The target is a helix-turn-helix protein from Paracoccaceae, possibly just one domain of it, and the binder is a nanobody.

Target: MIEYLDLTDATFEELCAHFGYTPKGRPVSTKEAASMADVHPMTFEAYRARGEGPRFFQPPGTRRIWYAEVDVLRWLASGSKLNTSEAAA

Starting design: QVQLQESGGGLVQAGGSLRLSCAASGNTDSILEMGWYRQAPGKEREFVASIFWGGEADYADSVKGRFTISRDNAKNTVYLQMNSLKPEDTAVYYCAVWPSSGYGYGTNLGYWGQGTQVTVSS

Predicted starting complex, target first:
């Protein structure tokens, strides 16, 4: 059966259901975010370098980059390179 | 809005130890990252150590093995145990925190303390 949600204003729970994502309950690393997007971590880092990826958290002077789970899912839903919501319909 | 209260700074001889504390109040949600930065006279502020809410810590190379960061999430307090202090560690030390509420609503806004002086004499 086709499950379709209007992703424009989807809640985090609705986004998880749409993408089949089980929440970790914590921010995710670049490697984890890349896995959510089904791309290699280097590809995901390139998105970030070009300002094309989800927003992220990095304390100044550190190398720590973290993403909120919801920000990754909303970025995927926006139809960047994956456009999974329309393809799943 | 988060208010930070640093303590534990002071004057110590080289080779000595100090423990810095920074308590956060006014917290609206979980604090994702807590850390310490320092600024010596005439230099830019530099990273010292930080600790994620899950316990993962990171350190500047210059302090690895000498400094230990820890946090008490129940008290929203971060600690910096500074051992084997050197004159080069002399600086104003600033506490910084990044709460989840700032992260979830756009730009990730950090909050900074007023600083505490650490002076290491030879």
């Amino acid at each position: 059966m086709i499950e379709y949600l209007d992703l424009t204003d989807a809640t985090f729970e609705e986004l998880c259901a749409h993408f089949g994502y089980t929440p970790k309950g914590r921010p995710v690393s670049t490697k984890e975010a890349a896995s959510m997007a089904d791309v290699h971590p280097m590809t995901f880092e390139a998105y970030r370098a070009r300002g094309e990826g989800p927003r992220f958290f990095q304390p100044p002077g550190t190398r720590r980059i973290w993403y909120a789970e919801v920000d990754v899912l909303r970025w995927l839903a926006s139809g960047s390179k994956l456009n999974t919501s329309e393809a799943a319909a | 809005q988060v208010q930070l209260q640093e303590s534990g700074g002071g004057l110590v001889q080289a080779g000595g130890s100090l423990r810095l504390s920074c308590a956060a109040s006014g917290n609206t949600d979980s604090i994702l990252e807590m850390g310490w930065y320092r600024q010596a006279p005439g230099k830019e502020r530099e990273f010292v150590a930080s600790i994620f809410w899950g316990g993962e810590a990171d350190y500047a190379d210059s302090v690895k093995g000498r400094f230990t960061i820890s946090r008490d999430n129940a008290k929203n307090t971060v600690y910096l145990q500074m051992n084997s202090l050197k004159p080069e560690d002399t600086a104003v030390y600033y506490c910084a925190v990044w709460p989840s509420s700032g992260y979830g609503y756009g730009t990730n806004l950090g909050y900074w303390g007023q600083g505490t002086q650490v002076t290491v004499s030879s």

The starting design has no reliably placed pose on the target. Structures and outcomes here are all computed, so each change in binding is a prediction and not a measurement. Every candidate is made from and compared with the incumbent, the best design so far. Nanobody numbering is sequential along the chain.

## Candidate 1

The binder takes E33->I in CDR1 and F52->N in CDR2, where neither old residue has a definable contact. Predicted affinity rises sharply, and both edits are carried forward. A pose emerges, with I33 against target F57 and W66, and N52 against target P27 and W66. Isoleucine plausibly suits this aromatic patch better than a charged glutamate, though the two edits cannot be credited separately.

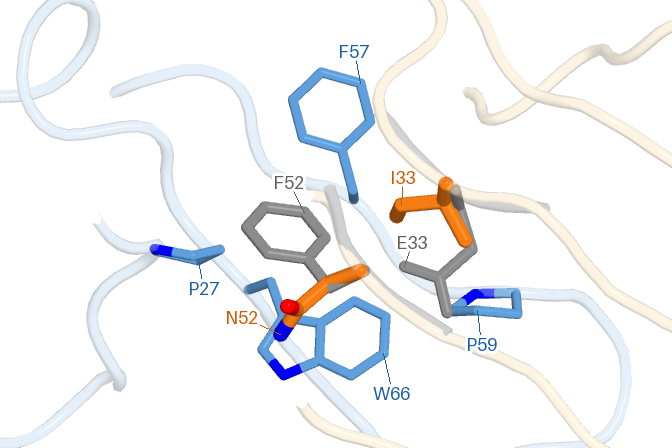
E33->I and F52->N near target P27, F57, P59 and W66, with old side chains gray, new ones orange and target residues blue. In every panel, a dashed line is a polar contact in that particular model; the description keeps to bonds found in a majority of the models.

## Candidate 2

S50->R and D58->T alter CDR2, where S50 grazes target P59 and W66 and D58 forms a salt bridge with target R64. The pair is predicted to impair binding severely. No dependable pose remains. Removing an acid and adding a bulky cation near a target arginine may be unfavorable twice over.

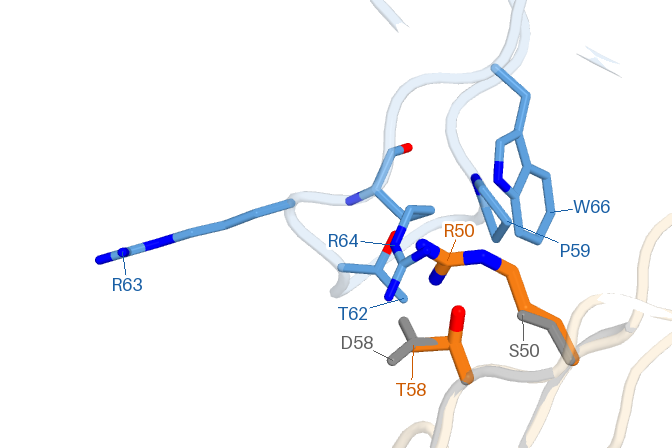
S50->R and D58->T beside target P59, R64 and W66.

## Candidate 3

I33->V shortens the residue lying on target F57 and W66, while N52->M replaces the one against target P27 and W66. This candidate is predicted to bind far worse. Its placement becomes uncertain, perhaps because valine underfills the aromatic patch or methionine is too long for its space.

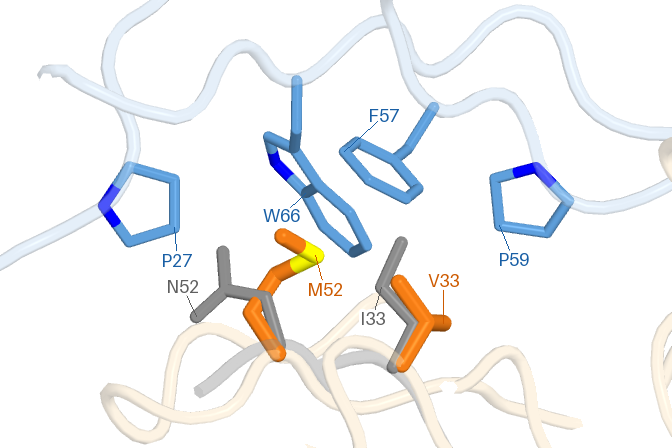
I33->V and N52->M among target P27, F57, P59 and W66.

## Candidate 4

E56->D and D58->E change the lengths of two CDR2 acids, both salt-bridged to target R64. L109->V changes a CDR3 residue with no steady contact. Predicted affinity rises, and all three edits enter the incumbent.

D56 keeps its salt bridge, while E58 now rests on target T62 and R64 and hydrogen-bonds to the backbone of target R63. V109 has no steady contact either. As the pose shifts, binder L32, I33 and F47 gain target P27, P59 and G61 respectively. I33 and N52 stop packing on target W66, and N52 also leaves target P27. The longer E58 may reach this loop better, but its contribution is not isolated.

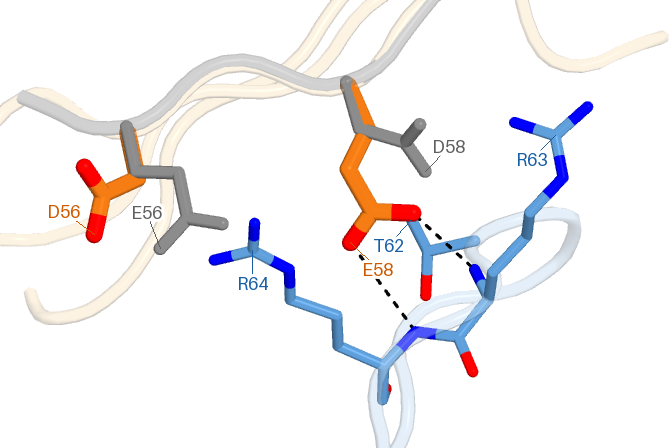
E56->D and D58->E next to target T62, R63 and R64.

## Candidate 5

Y103->E replaces a CDR3 ring that lies against target F12. The candidate is far inferior by the score. E103 finds no lasting partner, although binder I33 regains target W66. The likely cost is an aromatic contact that a charged side chain cannot replace.

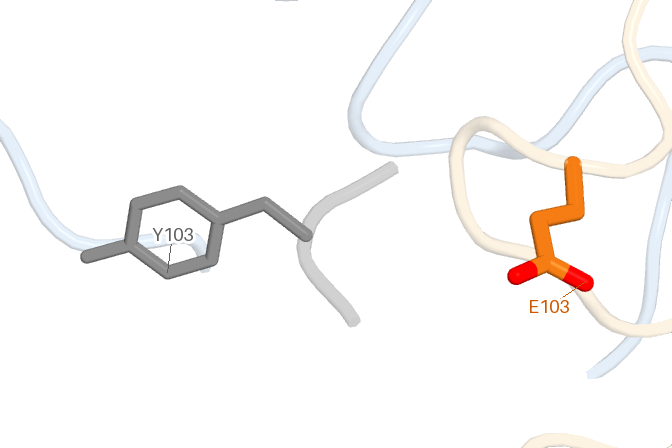
Y103->E, with no target residue near enough to be drawn.

## Candidate 6

N52->L changes a residue that only brushes target R64 and W66, and V109->L restores leucine at a position without steady contact. Predicted affinity falls steeply. In a shifted pose, binder L52 and I33 meet target W66 and binder W98 meets target F57, while L109 stays free. These contacts do not explain the loss, and they show that added nonpolar packing need not help.

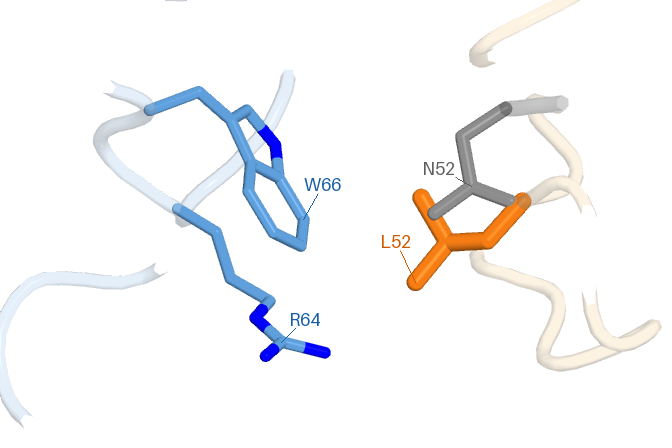
N52->L alongside target R64 and W66.

## Candidate 7

W53->P and E58->G remove two large CDR2 side chains. W53 leans on target R26, P27 and W66, and E58 holds the target loop from T62 to R64. The edits are predicted to impair binding greatly. The pose is no longer well defined, plausibly because both sets of contacts go and proline and glycine change the backbone's preferred shape.

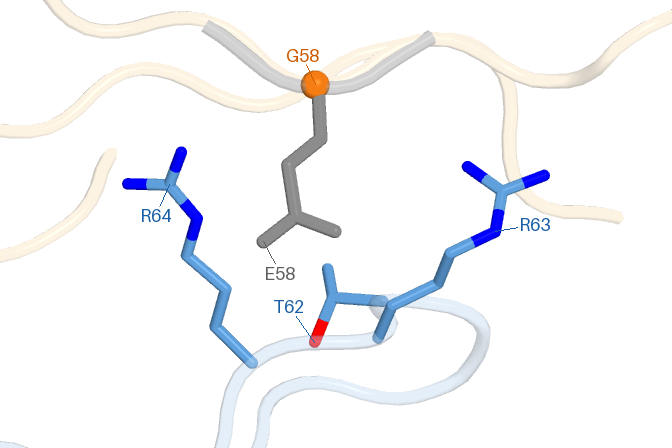
E58->G by target T62, R63 and R64.

## Candidate 8

In CDR1, L32->Y replaces a contact with target P27, and I33->T one with target F57 and P59. The result is predicted to bind much worse. It has no convincing pose. Tyrosine may crowd the proline, or threonine may be too small and polar for the nonpolar patch.

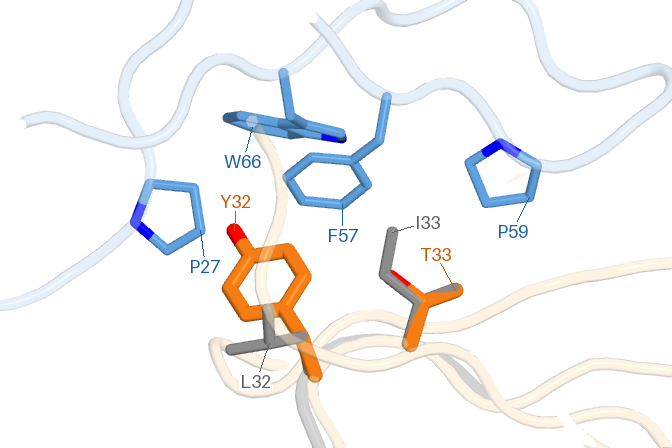
L32->Y and I33->T near target P27, F57, P59 and W66.

## Candidate 9

Y59->Q edits a CDR2 residue with no steady hold on the target. It is predicted to improve binding and is carried forward. Q59 makes no lasting contact either, but the pose moves. Binder L32 gains target A68, I33 gains target W66, and N52 gains target P27. Binder W53 loses target P27 and W66, and E58 loses its backbone hydrogen bond. The benefit seems indirect, perhaps through how CDR2 sits.

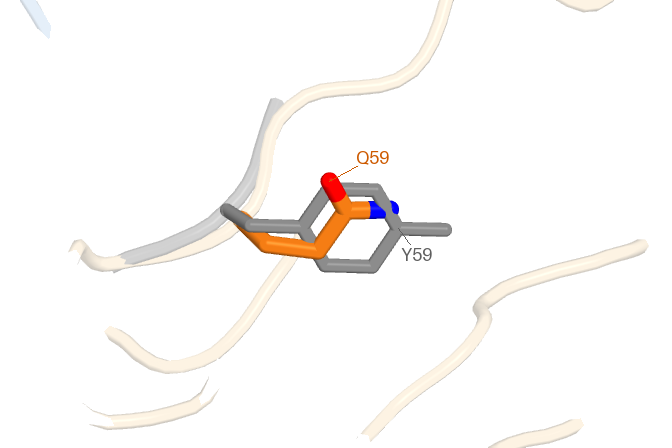
Y59->Q, with no target residue within drawing range.

## Candidate 10

D56->N neutralizes the acid that pairs with target R64 and rests on target W66. G106->I adds a side chain where the CDR3 backbone hydrogen-bonds to the backbones of target F56 and Q58. Predicted affinity falls.

N56 has no steady contact, and I106 trades the backbone bonds for packing on target P27, F57 and A68. In the shifted pose, binder W53 and E58 recover their earlier contacts, but L32 loses target F57 and A68, and I33 loses target W66. The new packing apparently does not repay the lost salt bridge and backbone pairing.

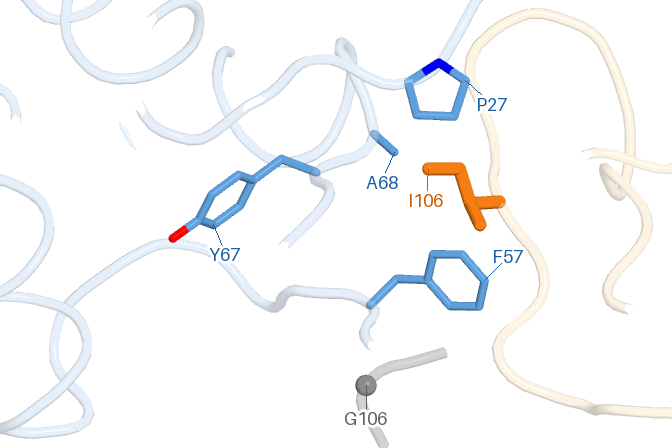
G106->I amid target P27, F57, Y67 and A68.

## Candidate 11

G54->W in CDR2 and N108->L in CDR3 put hydrophobic side chains at positions that skim target R26 and P60 respectively. By the score, the candidate is greatly inferior. No settled pose is found. Tryptophan may not fit, or the CDR2 turn may need glycine's flexibility, and the leucine could also contribute.

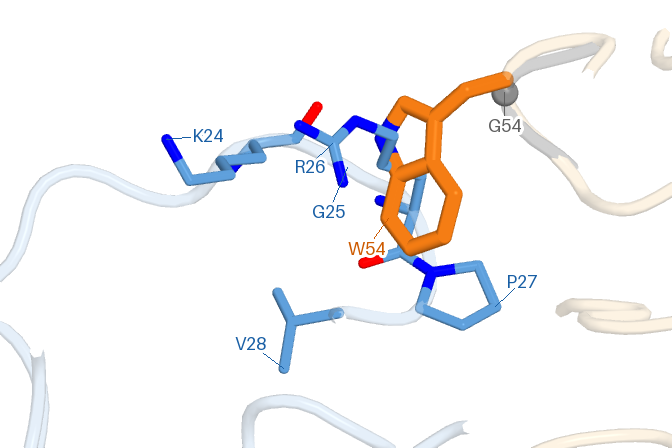
G54->W beside the target stretch from K24 to V28.

## Candidate 12

S101->G, G102->N and Y105->W all lie in CDR3. The first two positions have no steady contact, whereas Y105 hydrogen-bonds to target R55 and D71 and packs along target R55, F56 and F57. The set is predicted to impair binding markedly.

G101 and N102 remain unengaged, and W105 only grazes target R55 and D71. The pose shifts, undoing the contacts gained in candidate 9 and restoring those lost there. Tryptophan probably cannot reproduce the bonds of the tyrosine hydroxyl, though the other edits may also reshape the loop.

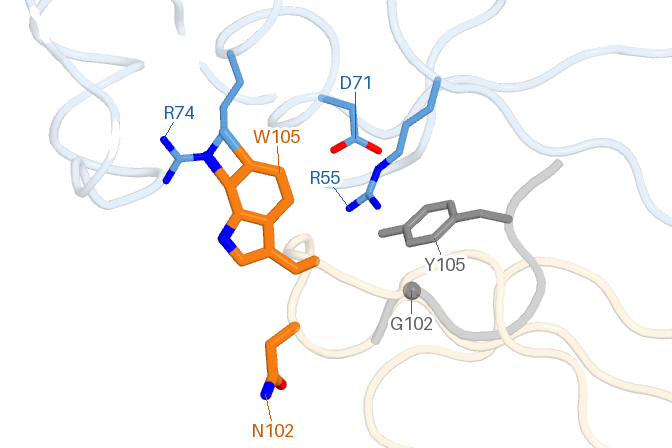
Y105->W and G102->N, shown with target R55, D71 and R74.

## Candidate 13

D56->R reverses the charge facing target R64 and W66, and Y105->S removes the ring that bonds to target R55 and D71. Predicted affinity drops a long way. The binder has no clear placement. Repulsion between arginines and a serine too short to reach its partners are both plausible causes.

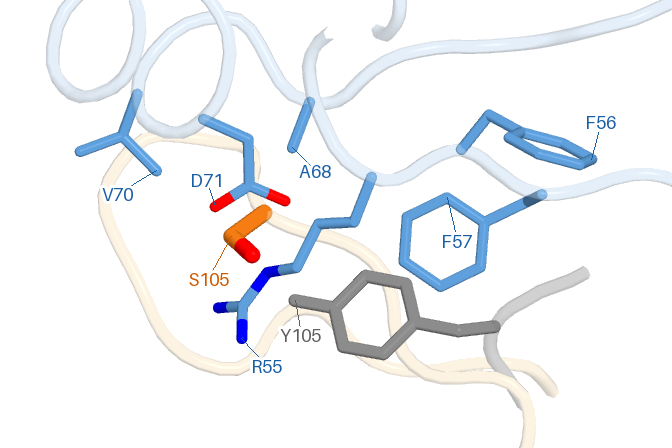
Y105->S near target R55, F56, F57 and D71.

## Candidate 14

Y105->H puts a smaller ring against target R55, F56, F57 and D71, while T107->S takes a methyl from the CDR3 residue touching target Q58. This candidate is predicted to bind considerably worse. Its pose is unresolved. Histidine may lack tyrosine's reach, although the loss of threonine's packing could matter too.

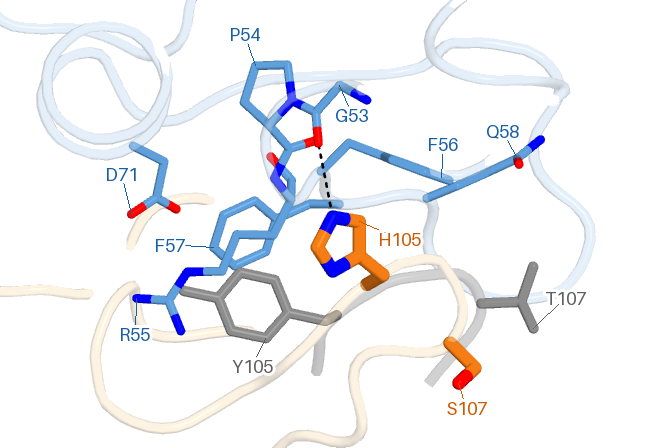
Y105->H and T107->S along target R55 to Q58 and D71.

## Candidate 15

W53->F shrinks the CDR2 ring resting on target R26, and Q59->Y restores tyrosine at a position with no steady contact. The candidate is superior by the score and becomes the incumbent.

F53 lightly touches target G25, R26 and P27, and Y59 stays unengaged. Binder E58 regains its bond to the target R63 backbone, while T107 leaves target Q58. This design differs from candidate 4 only at position 53 and outranks it by way of candidate 9, so phenylalanine appears preferable to tryptophan here. The smaller ring may let CDR2 seat more comfortably.

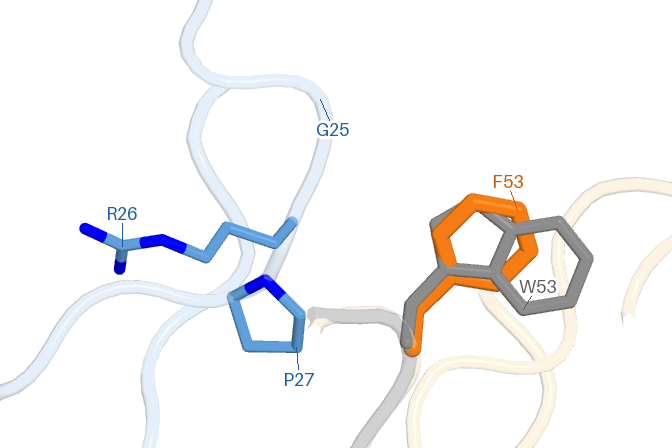
W53->F next to target G25, R26 and P27.

## Candidate 16

P99->V changes a CDR3 residue in glancing contact with target F57. Predicted affinity falls heavily. V99 touches the same ring just as lightly, so contacts offer no explanation. Proline's rigidity may help hold CDR3 in shape.

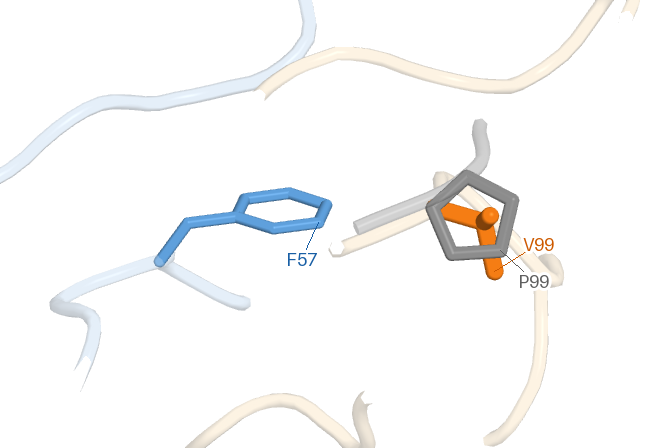
P99->V beside target F57.

## The final design

Candidate 15 is the best overall, carrying E33->I, F52->N, W53->F, E56->D, D58->E and L109->V. It has a confidently modelled interface and is predicted to bind far better than the start.

Final sequence: QVQLQESGGGLVQAGGSLRLSCAASGNTDSILIMGWYRQAPGKEREFVASINFGGDAEYADSVKGRFTISRDNAKNTVYLQMNSLKPEDTAVYYCAVWPSSGYGYGTNVGYWGQGTQVTVSS

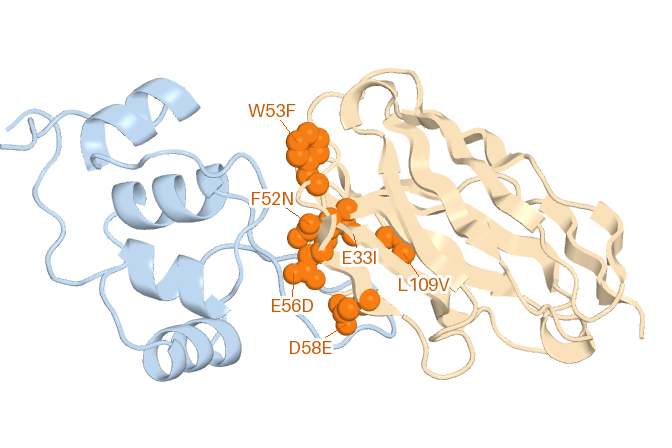
The final complex, with the target pale blue, the binder pale orange and side chains that differ from the start as orange spheres.

## What the target wants

The predictions favor nonpolar cover for a site made mostly of loops. Binder L32 lies on target P27, F57 and A68, I33 on target P59 and W66, and W98 on target F57 and P59. Binder V109 and framework Y37 meet target P60, with Y37 also bonding to its backbone, and framework F47 covers target G61 and T62.

Polar contacts appear to need precise geometry. In CDR2, the predictions favor a short acid at 56 to pair with target R64, glutamate at 58 to reach the target R63 backbone, and compact N52 and F53 near target P27. In CDR3, they favor tyrosine at 105 for target R55 and D71, and glycine at 106 for backbone pairing with target F56 and Q58.

Single edits argue against replacing binder P99 with valine or Y103 with glutamate. Combined edits, where blame is less certain, argue against removing the acids or adding positive charge near target R64, shrinking I33, replacing Y105, or putting bulky hydrophobic side chains at binder positions 52, 54 and 106.